# A minibinder for cyanobacterial ADP-ribose pyrophosphatase

A glutamate on a loop of the target, ADP-ribose pyrophosphatase from Cyanophyceae, faces two helices of the 77-residue starting minibinder. The rest of the site is mostly strand, with a mix of acidic, polar and hydrophobic side chains.

Target sequence (possibly one domain of the protein): MTNTIALSKSLPIVQWEKFFDQFSGDNRGRHIAIEIIDSELGDQELIKNAPLLAMIYDRPDKGNSLAIEVGKDQMNYAHTVDSPTEISTAQNASGDIVAIWIADAAGRKTLVKLEA

Starting binder: SLIDKIRRQQRLAKRYMSPEGREKLDEAMDRFFNATTPEEGYEAIREVEELLKEELPNHPDLPLLALYMKRQVERLQ

Structure prediction before any mutation:
């Protein structure tokens, strides 16, 4: 029994802003993919491979949104998740975050996959 | 609902558009929701796609609005 299962952790909402501020600093430049899972469209790949610039949560008094910004030297694109309701992280055996799941009020799920 | 997803995606796209672009998008969306044939619906979708390419080239969210609109036309047939 030597294999380690990746851990999944739901983030309390009060921690989202601080978590993403730190996550952005720690993971800037890591390549990511972004997929959505939607009841009407099924699985859709929005970004296949791009360097992360930042993930920014705006509190409800700032718009209640999570922006996923990508770009090498400056922001090329941002994907915005409006009204996120649940955010979970997945870690590998080393404790590195390898995926982030975001559910929103519209029932869409957004998956951010981080490459090693 | 699918209509709610279309309206939400319209609002998100408008955040990144010029005032003129927002007005043109609203007009095309009005034609879409007032369409009485699938052909009128698809024509409105093409207008939206061209406007989004012009205002928001290479934006990751560009295909979602048009995809939802195509799904809506398909459901009504």
């Amino acid at each position: 029994m030597t294999n380690t299962i990746a851990l999944s952790k739901s983030l309390p909402i009060v921690q989202w802003e601080k978590f993403f501020d730190q996550f952005s600093g720690d993971n800037r430049g890591r390549h990511i993919a972004i997929e959505i899972i939607d009841s009407e469209l099924g699985d859709q790949e929005l970004i296949k491979n791009a360097p992360l610039l930042a993930m920014i949560y705006d509190r409800p008094d700032k718009g209640n949104s999570l922006a996923i910004e990508v770009g090498k030297d400056q922001m090329n694109y941002a994907h915005t998740v409006d009204s996120p309701t649940e955010i979970s992280t997945a870690q590998n055996a080393s404790g590195d975050i390898v995926a982030i799941w975001i559910a929103d009020a519209a029932g869409r799920k957004t998956l951010v996959k981080l490459e090693a | 609902s699918l209509i709610d997803k279309i309206r939400r995606q319209q609002r998100l796209a408008k955040r990144y558009m010029s005032p003129e672009g927002r007005e043109k998008l609203d007009e095309a969306m009005d034609r879409f929701f007032n369409a009485t044939t699938p052909e009128e619906g698809y024509e409105a979708i093409r207008e939206v796609e061209e406007l989004l390419k012009e205002e928001l080239p290479n934006h990751p969210d560009l295909p979602l609005l048009a995809l939802y609109m195509k799904r809506q036309v398909e459901r009504l047939q």

All structures and outcomes here are model predictions, untested by experiment. Each design applies substitutions to the incumbent, the best binder so far, and is compared with it. Substituted positions always belong to the binder.

## 1. Positions 58 and 68

The substitutions are N to S at position 58 and Y to F at position 68. Loop residue N58 rests on target Y77, while Y68, in helix 4, hydrogen-bonds to target D38 and R108 and packs against D38, E40 and L41.

Computed binding goes down, and the model finds no reliable pose. Phenylalanine lacks the hydroxyl suited to those hydrogen bonds, a plausible cost, though the loop change may also contribute.

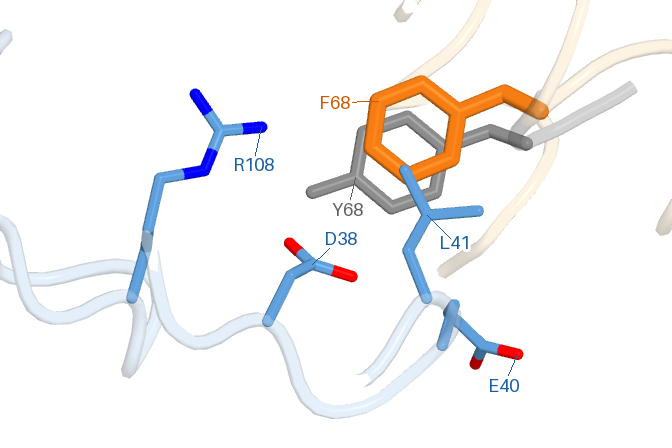
Y to F at position 68 near target D38, E40, L41 and R108, with the old side chain gray, the new one orange and target residues blue. Here and below, any dashes link polar atoms that lie close in one sampled model; the text counts only contacts that most of the models share.

## 2. Positions 15 and 67

This design has R to I at position 15 and L to I at position 67. R15, in helix 1, only grazes target T80; L67, in helix 4, lies against target L41.

The pair is predicted to weaken binding greatly, leaving the placement uncertain. Isoleucine branches close to the backbone, which may suit these helical positions poorly, and it removes the charge at 15.

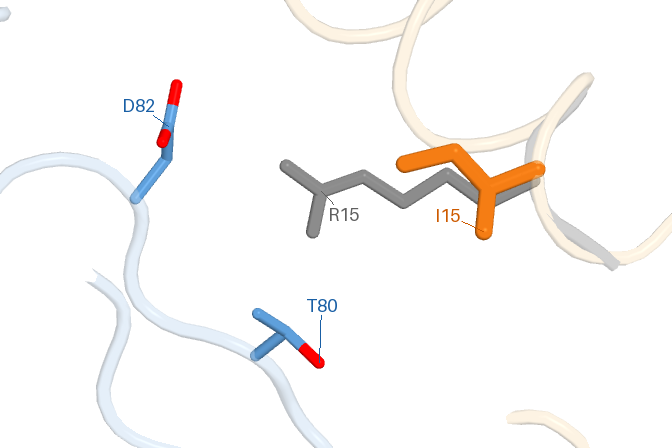
R to I at position 15, overlaid on the incumbent's pose, with target T80 and D82.

## 3. Positions 15 and 71

Here the changes are R to M at position 15 and R to Y at position 71. R15 brushes target T80, and R71, in helix 4, forms a salt bridge with target E40.

The calculation strongly disfavors the design and settles on no clear complex. Losing two positive charges opposite an acidic surface is a likely cause.

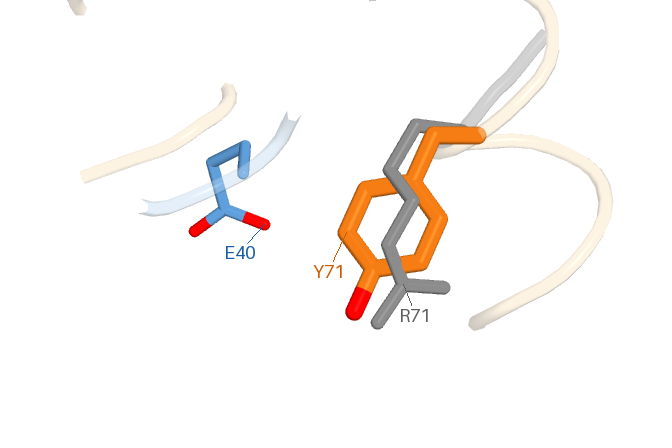
R to Y at position 71, overlaid on the incumbent's pose, with target E40.

## 4. Positions 67 and 75

L to T at position 67 accompanies R to N at position 75. Both are in helix 4, where L67 contacts target L41 and R75 pairs with target E40.

The design underperforms badly in silico, with no dependable pose. Both replacements are shorter and may not reach their partners, and asparagine cannot form a salt bridge.

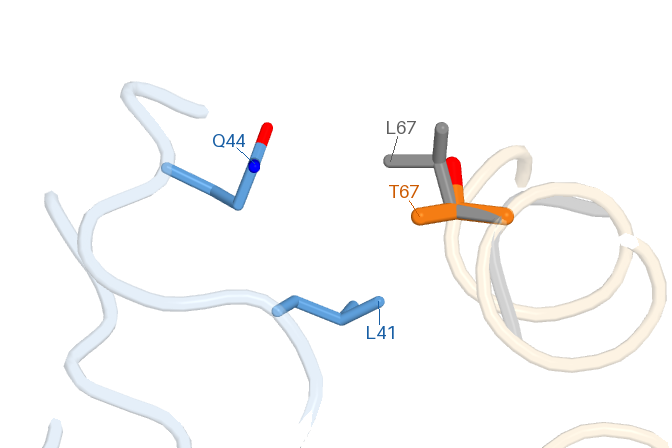
L to T at position 67, overlaid on the incumbent's pose, with target L41 and Q44.

## 5. Positions 58, 60, 61 and 71

The substitutions are N to A at position 58, P to I at 60, D to E at 61 and R to K at 71. In the loop, N58 touches target Y77, P60 touches I47 and Y77, and D61 packs against and hydrogen-bonds to H79. R71 bridges to target E40.

Computed binding falls sharply, and the pose is unresolved. The changes at 61 and 71 conserve charge, so suspicion falls more on 58 and 60, which may shape the loop.

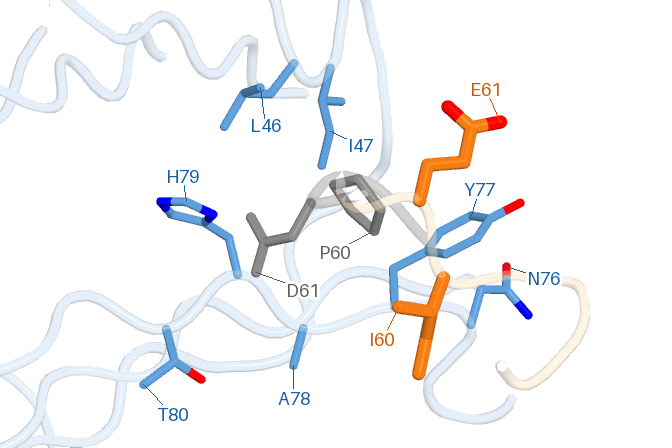
P to I at position 60 and D to E at 61, overlaid on the incumbent's pose, with target I47, Y77 and H79.

## 6. Positions 8, 12, 57 and 58

Helix 1 takes R to T at position 8 and L to M at 12; the loop takes P to S at 57 and N to H at 58. R8 forms a salt bridge with target D82, and L12 skims T80 and D82. P57 grazes target Y77, on which N58 rests.

The set is predicted to weaken binding, and no convincing complex emerges. Losing the R8 salt bridge is one possible reason among several.

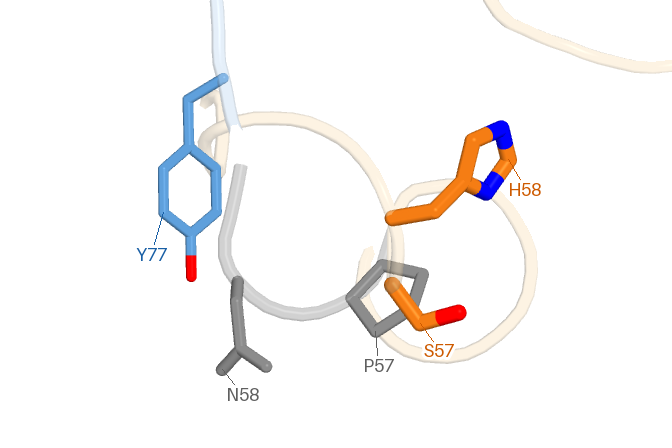
N to H at position 58 and P to S at 57, overlaid on the incumbent's pose, with target Y77.

## 7. Positions 12 and 56

This design combines L to T at position 12 with L to G at position 56. L12 makes only glancing contact with target T80 and D82, and loop residue L56 has no steady target partner.

Computed binding goes up, and this becomes the incumbent. T12 packs against T80 and D82, while G56 makes no lasting contact. Binder R15 gains a hydrogen bond to target S65 and packing on T80, and binder Y16 gains a hydrogen bond to target E69. Binder P60 loses target I47. The smaller, polar threonine may let helix 1 settle closer, although the glycine could also help.

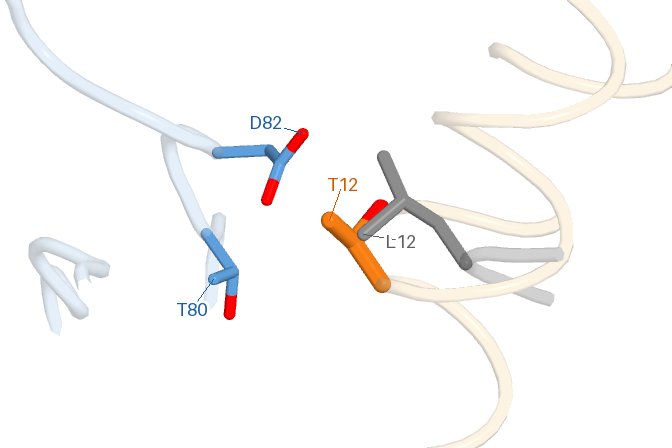
L to T at position 12, with target T80 and D82.

## 8. Positions 11 and 68

The changes are R to Q at position 11 and Y to H at position 68. R11, in helix 1, forms a salt bridge with target D82. Y68 links target D38 and R108 and lies against E40 and L41.

The design is heavily disfavored by the calculation, which cannot place it reliably. Glutamine gives up the charge, and histidine is probably too short to replace tyrosine's hydrogen bonds.

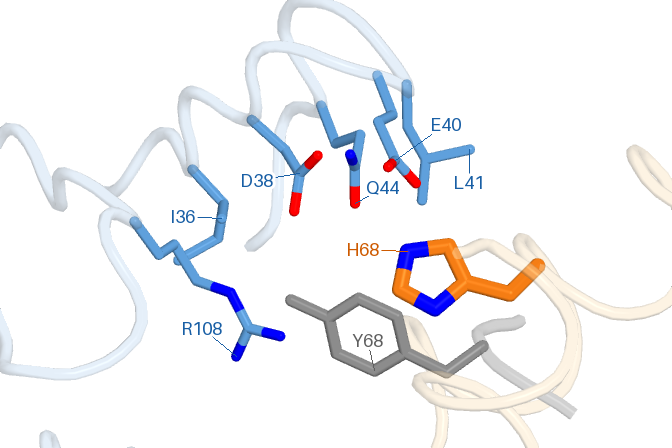
Y to H at position 68, with target D38, E40, L41 and R108.

## 9. Positions 61 and 68

D to N at position 61 joins Y to V at position 68. D61 touches target H79 and hydrogen-bonds to it and to the T80 backbone. Y68 hydrogen-bonds to target D38 and R108.

Computed binding drops steeply, without a trustworthy pose. Valine offers neither ring nor hydroxyl, and neutral asparagine may accept hydrogen bonds less well than aspartate.

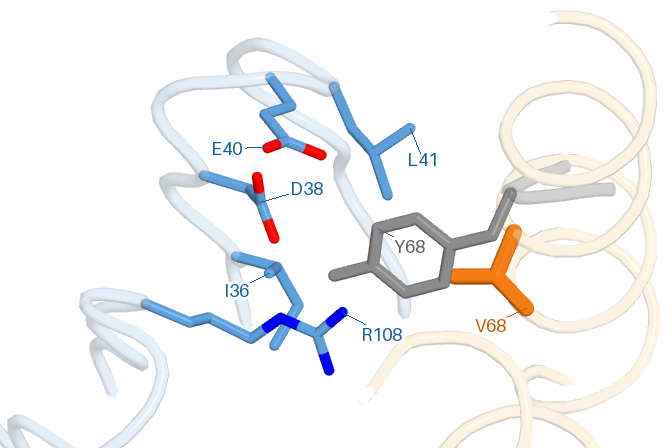
Y to V at position 68, with target D38, E40, L41 and R108.

## 10. Positions 59 and 75

This design carries H to A at position 59 and R to K at position 75. H59, in the loop, has no consistent target contact; R75 forms a salt bridge with target E40.

It outperforms the incumbent in silico and replaces it. K75 keeps the salt bridge, and A59 likewise lacks a steady partner. Binder R15 gains packing on target A67, while binder D61 and Y68 lose packing on target H79 and E40, respectively. These contacts do not clearly explain the gain.

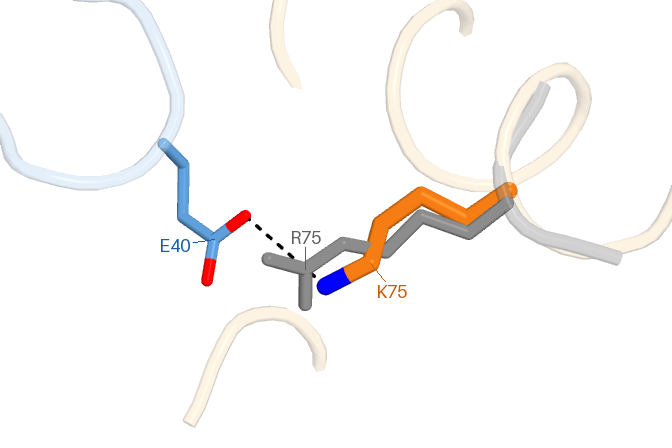
R to K at position 75, with target E40.

## 11. Positions 68 and 71

Helix 4 takes Y to R at position 68 and R to A at position 71. Y68 hydrogen-bonds to target D38 and R108 and packs against D38 and L41. R71 now hydrogen-bonds to the backbone of target E40.

A large weakening of binding is predicted, with the pose in doubt. Arginine could pair with D38 but may be repelled by R108, and alanine's side chain cannot hydrogen-bond.

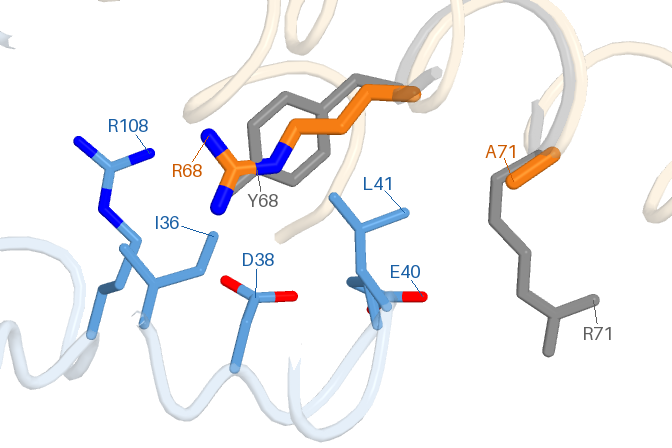
Y to R at position 68 and R to A at 71, overlaid on the incumbent's pose, with target D38, E40, L41 and R108.

## 12. Positions 2 and 9

The substitutions, both in helix 1, are L to Y at position 2 and Q to L at position 9. L2 leans on target E40, and Q9 hydrogen-bonds to target R108.

The calculation disfavors the pair by a wide margin and yields no firm pose. Leucine cannot keep the bond to R108, and tyrosine may crowd E40.

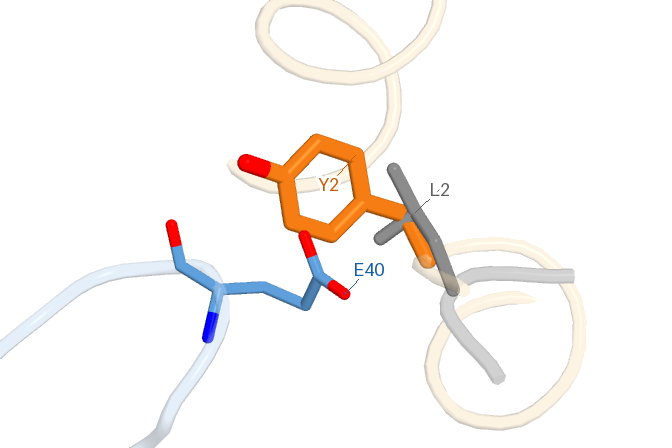
L to Y at position 2, overlaid on the incumbent's pose, with target E40.

## 13. Positions 2 and 16

L to Y at position 2 is now paired with Y to R at position 16. L2 contacts target E40. Y16, just beyond helix 1, hydrogen-bonds to target E69 and packs against E69, M75 and A78.

The design underperforms severely in silico, and its position on the target is unclear. Arginine complements E69 in charge but may cover M75 and A78 less well than a ring. The tyrosine at 2, shared with design 12, could equally be responsible.

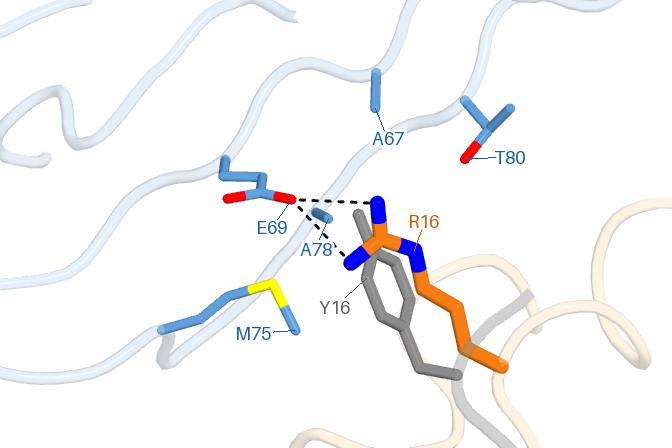
Y to R at position 16, with target E69, M75 and A78.

## 14. Positions 16 and 64

Here Y to N at position 16 comes with L to V at position 64. Y16 sits against target E69, M75 and A78, and L64, in helix 4, packs against target I36.

Computed binding goes far down, with no credible pose. Both side chains shrink, probably leaving hydrophobic target surface uncovered.

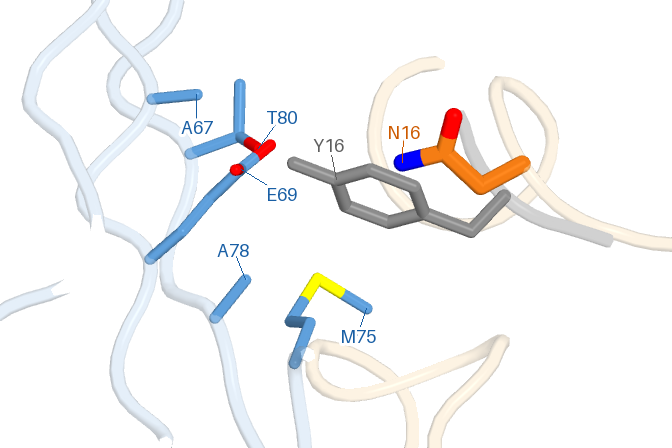
Y to N at position 16, overlaid on the incumbent's pose, with target E69, M75 and A78.

## 15. Positions 55, 61, 67 and 71

The changes are E to D at position 55, D to E at 61, L to Q at 67 and R to K at 71. E55, in helix 3, has no regular target partner. D61 hydrogen-bonds to target H79 and the T80 backbone, L67 touches target L41, and R71 hydrogen-bonds to the target's E40 backbone.

The set is predicted to strengthen binding and becomes the incumbent. E61 keeps both hydrogen bonds and adds packing on A78 and H79. Q67 still touches L41 and gains a hydrogen bond to target Q44. K71 only grazes E40, D55 has no steady contact, and binder Y68 regains packing on E40.

Extra reach at 61 and an unbranched polar side chain at 67 plausibly help, though neither is tested alone. Design 5 also had E61 and K71, which further implicates its changes at 58 and 60.

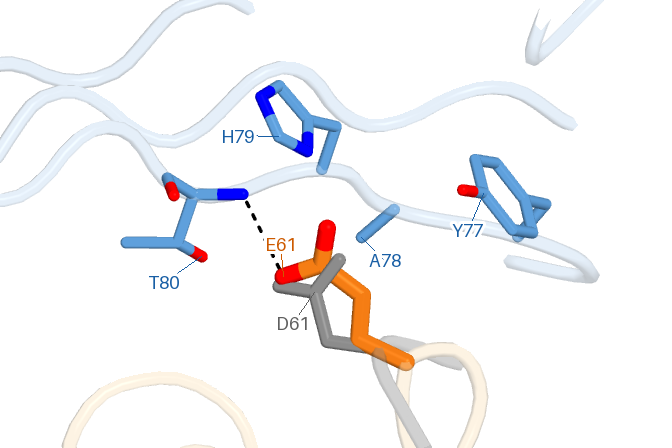
D to E at position 61, with target Y77, A78, H79 and T80.

## 16. Positions 12 and 15

Helix 1 takes T to S at position 12 and R to T at position 15. T12 packs against target T80 and D82. R15 now forms a salt bridge with target D58, hydrogen-bonds to S65 and lies against A67 and T80.

The calculation strongly disfavors this design, leaving its pose undetermined. Threonine lacks arginine's reach and charge, and serine drops a methyl group that probably aids packing.

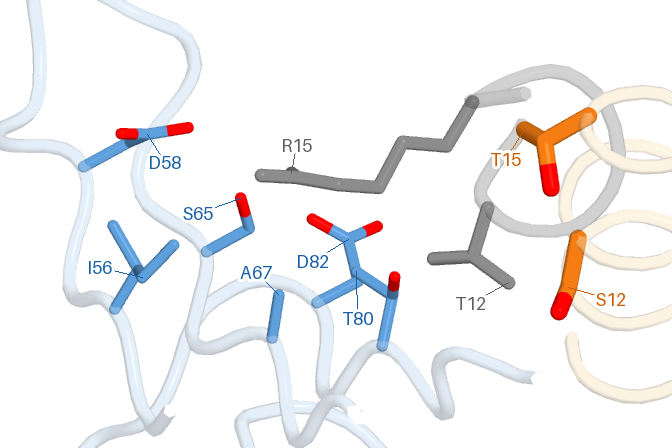
R to T at position 15 and T to S at 12, with target D58, S65, A67, T80 and D82.

## 17. Positions 11 and 61

This design has R to G at position 11 and E to H at position 61. R11 pairs with target D82. E61 packs against target A78 and H79 and hydrogen-bonds to H79 and the T80 backbone.

Computed binding declines markedly, and no reliable complex forms in the model. Glycine removes a salt bridge and may loosen helix 1, while histidine is unlikely to mimic a carboxylate.

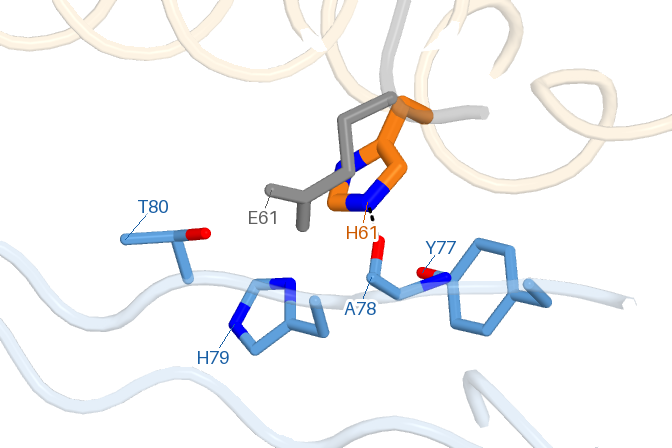
E to H at position 61, with target A78, H79 and T80.

## 18. Positions 61 and 71

E to Q at position 61 accompanies K to D at position 71. E61 hydrogen-bonds to target H79 and the T80 backbone, whereas K71 just brushes target E40.

In silico, the design greatly underperforms and lacks a settled pose. Aspartate may be repelled by E40, and glutamine keeps glutamate's length but loses its charge.

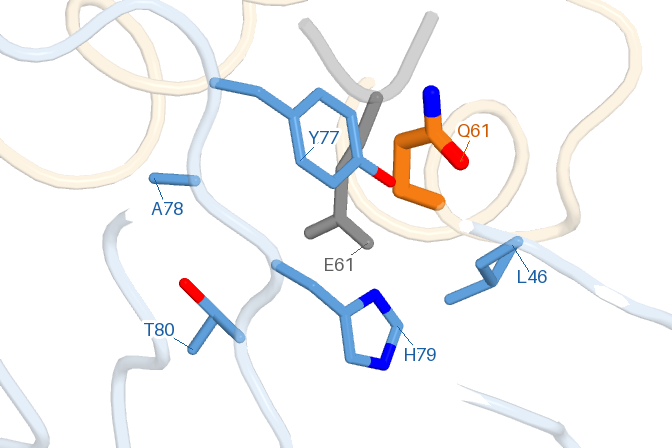
E to Q at position 61, with target A78, H79 and T80.

## 19. Positions 5, 9, 16 and 68

The substitutions are K to L at position 5, Q to E at 9, Y to W at 16 and Y to F at 68. K5, in helix 1, forms a salt bridge with target D38, hydrogen-bonds to S39 and touches E40 and A106. Q9 hydrogen-bonds to target R108, Y16 to E69, and Y68 to D38 and R108.

The combination is predicted to weaken binding substantially, and the model cannot position it with confidence. Glutamate could suit R108, but losing the lysine's charge and both tyrosine hydroxyls probably outweighs that.

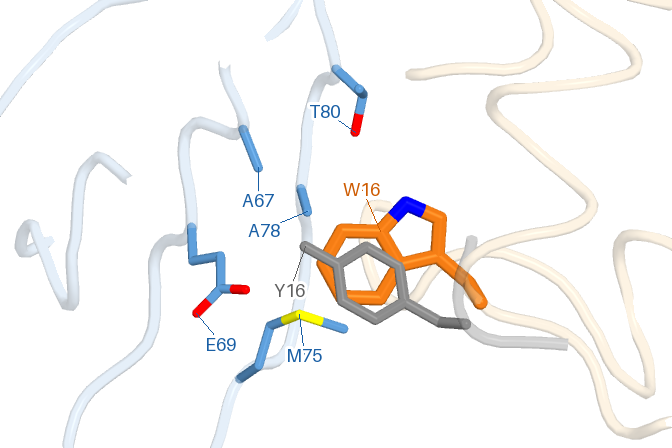
Y to W at position 16, overlaid on the incumbent's pose, with target E69, M75 and A78.

## The resulting binder

Design 15 is the best overall, with a confidently modelled interface and much better computed binding than the start. It carries T12 and G56 from design 7, A59 and K75 from design 10, and its own D55, E61, Q67 and K71.

Final sequence: SLIDKIRRQQRTAKRYMSPEGREKLDEAMDRFFNATTPEEGYEAIREVEELLKEDGPNAPELPLLAQYMKKQVEKLQ

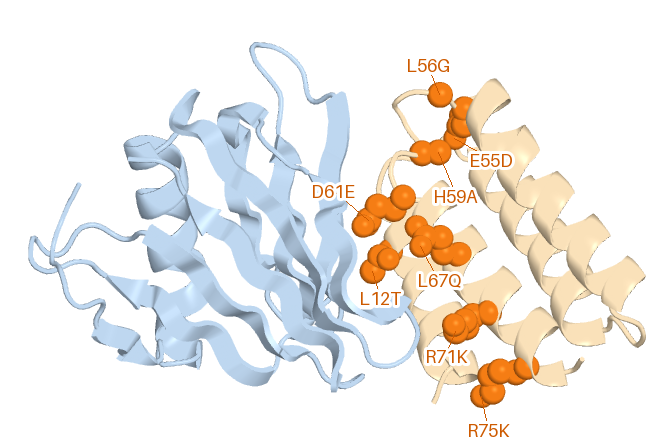
The final complex, with the target pale blue, the binder pale orange and side chains that differ from the start as orange spheres.

## What this target wants from a binder

Because substitutions always come in groups, preferences at single positions are inferences. The predictions favor positive side chains along helix 1: K5 for target D38, R8 and R11 for D82, and R15 for D58. Between them, binder Q9 hydrogen-bonds to target R108, and a compact threonine at 12 fits against T80 and D82.

They also favor tyrosines at 16 and 68, which combine packing with hydrogen bonds, to target E69 and to D38 and R108, respectively. In the loop, binder P60 covers target Y77, and an acid at 61, glutamate in the best design, engages H79 and the T80 backbone. Binder L2 rests on target E40, L64 on I36, and Q67 on L41 while reaching Q44. Lysine is tolerated at 71 and 75, though neither keeps a steady salt bridge in the final complex.

The calculations argue against replacing either tyrosine, removing positive charge opposite the target's acids, neutralizing position 61, placing an acid near target E40, or using isoleucine, threonine or valine at 64 or 67 where these were tried.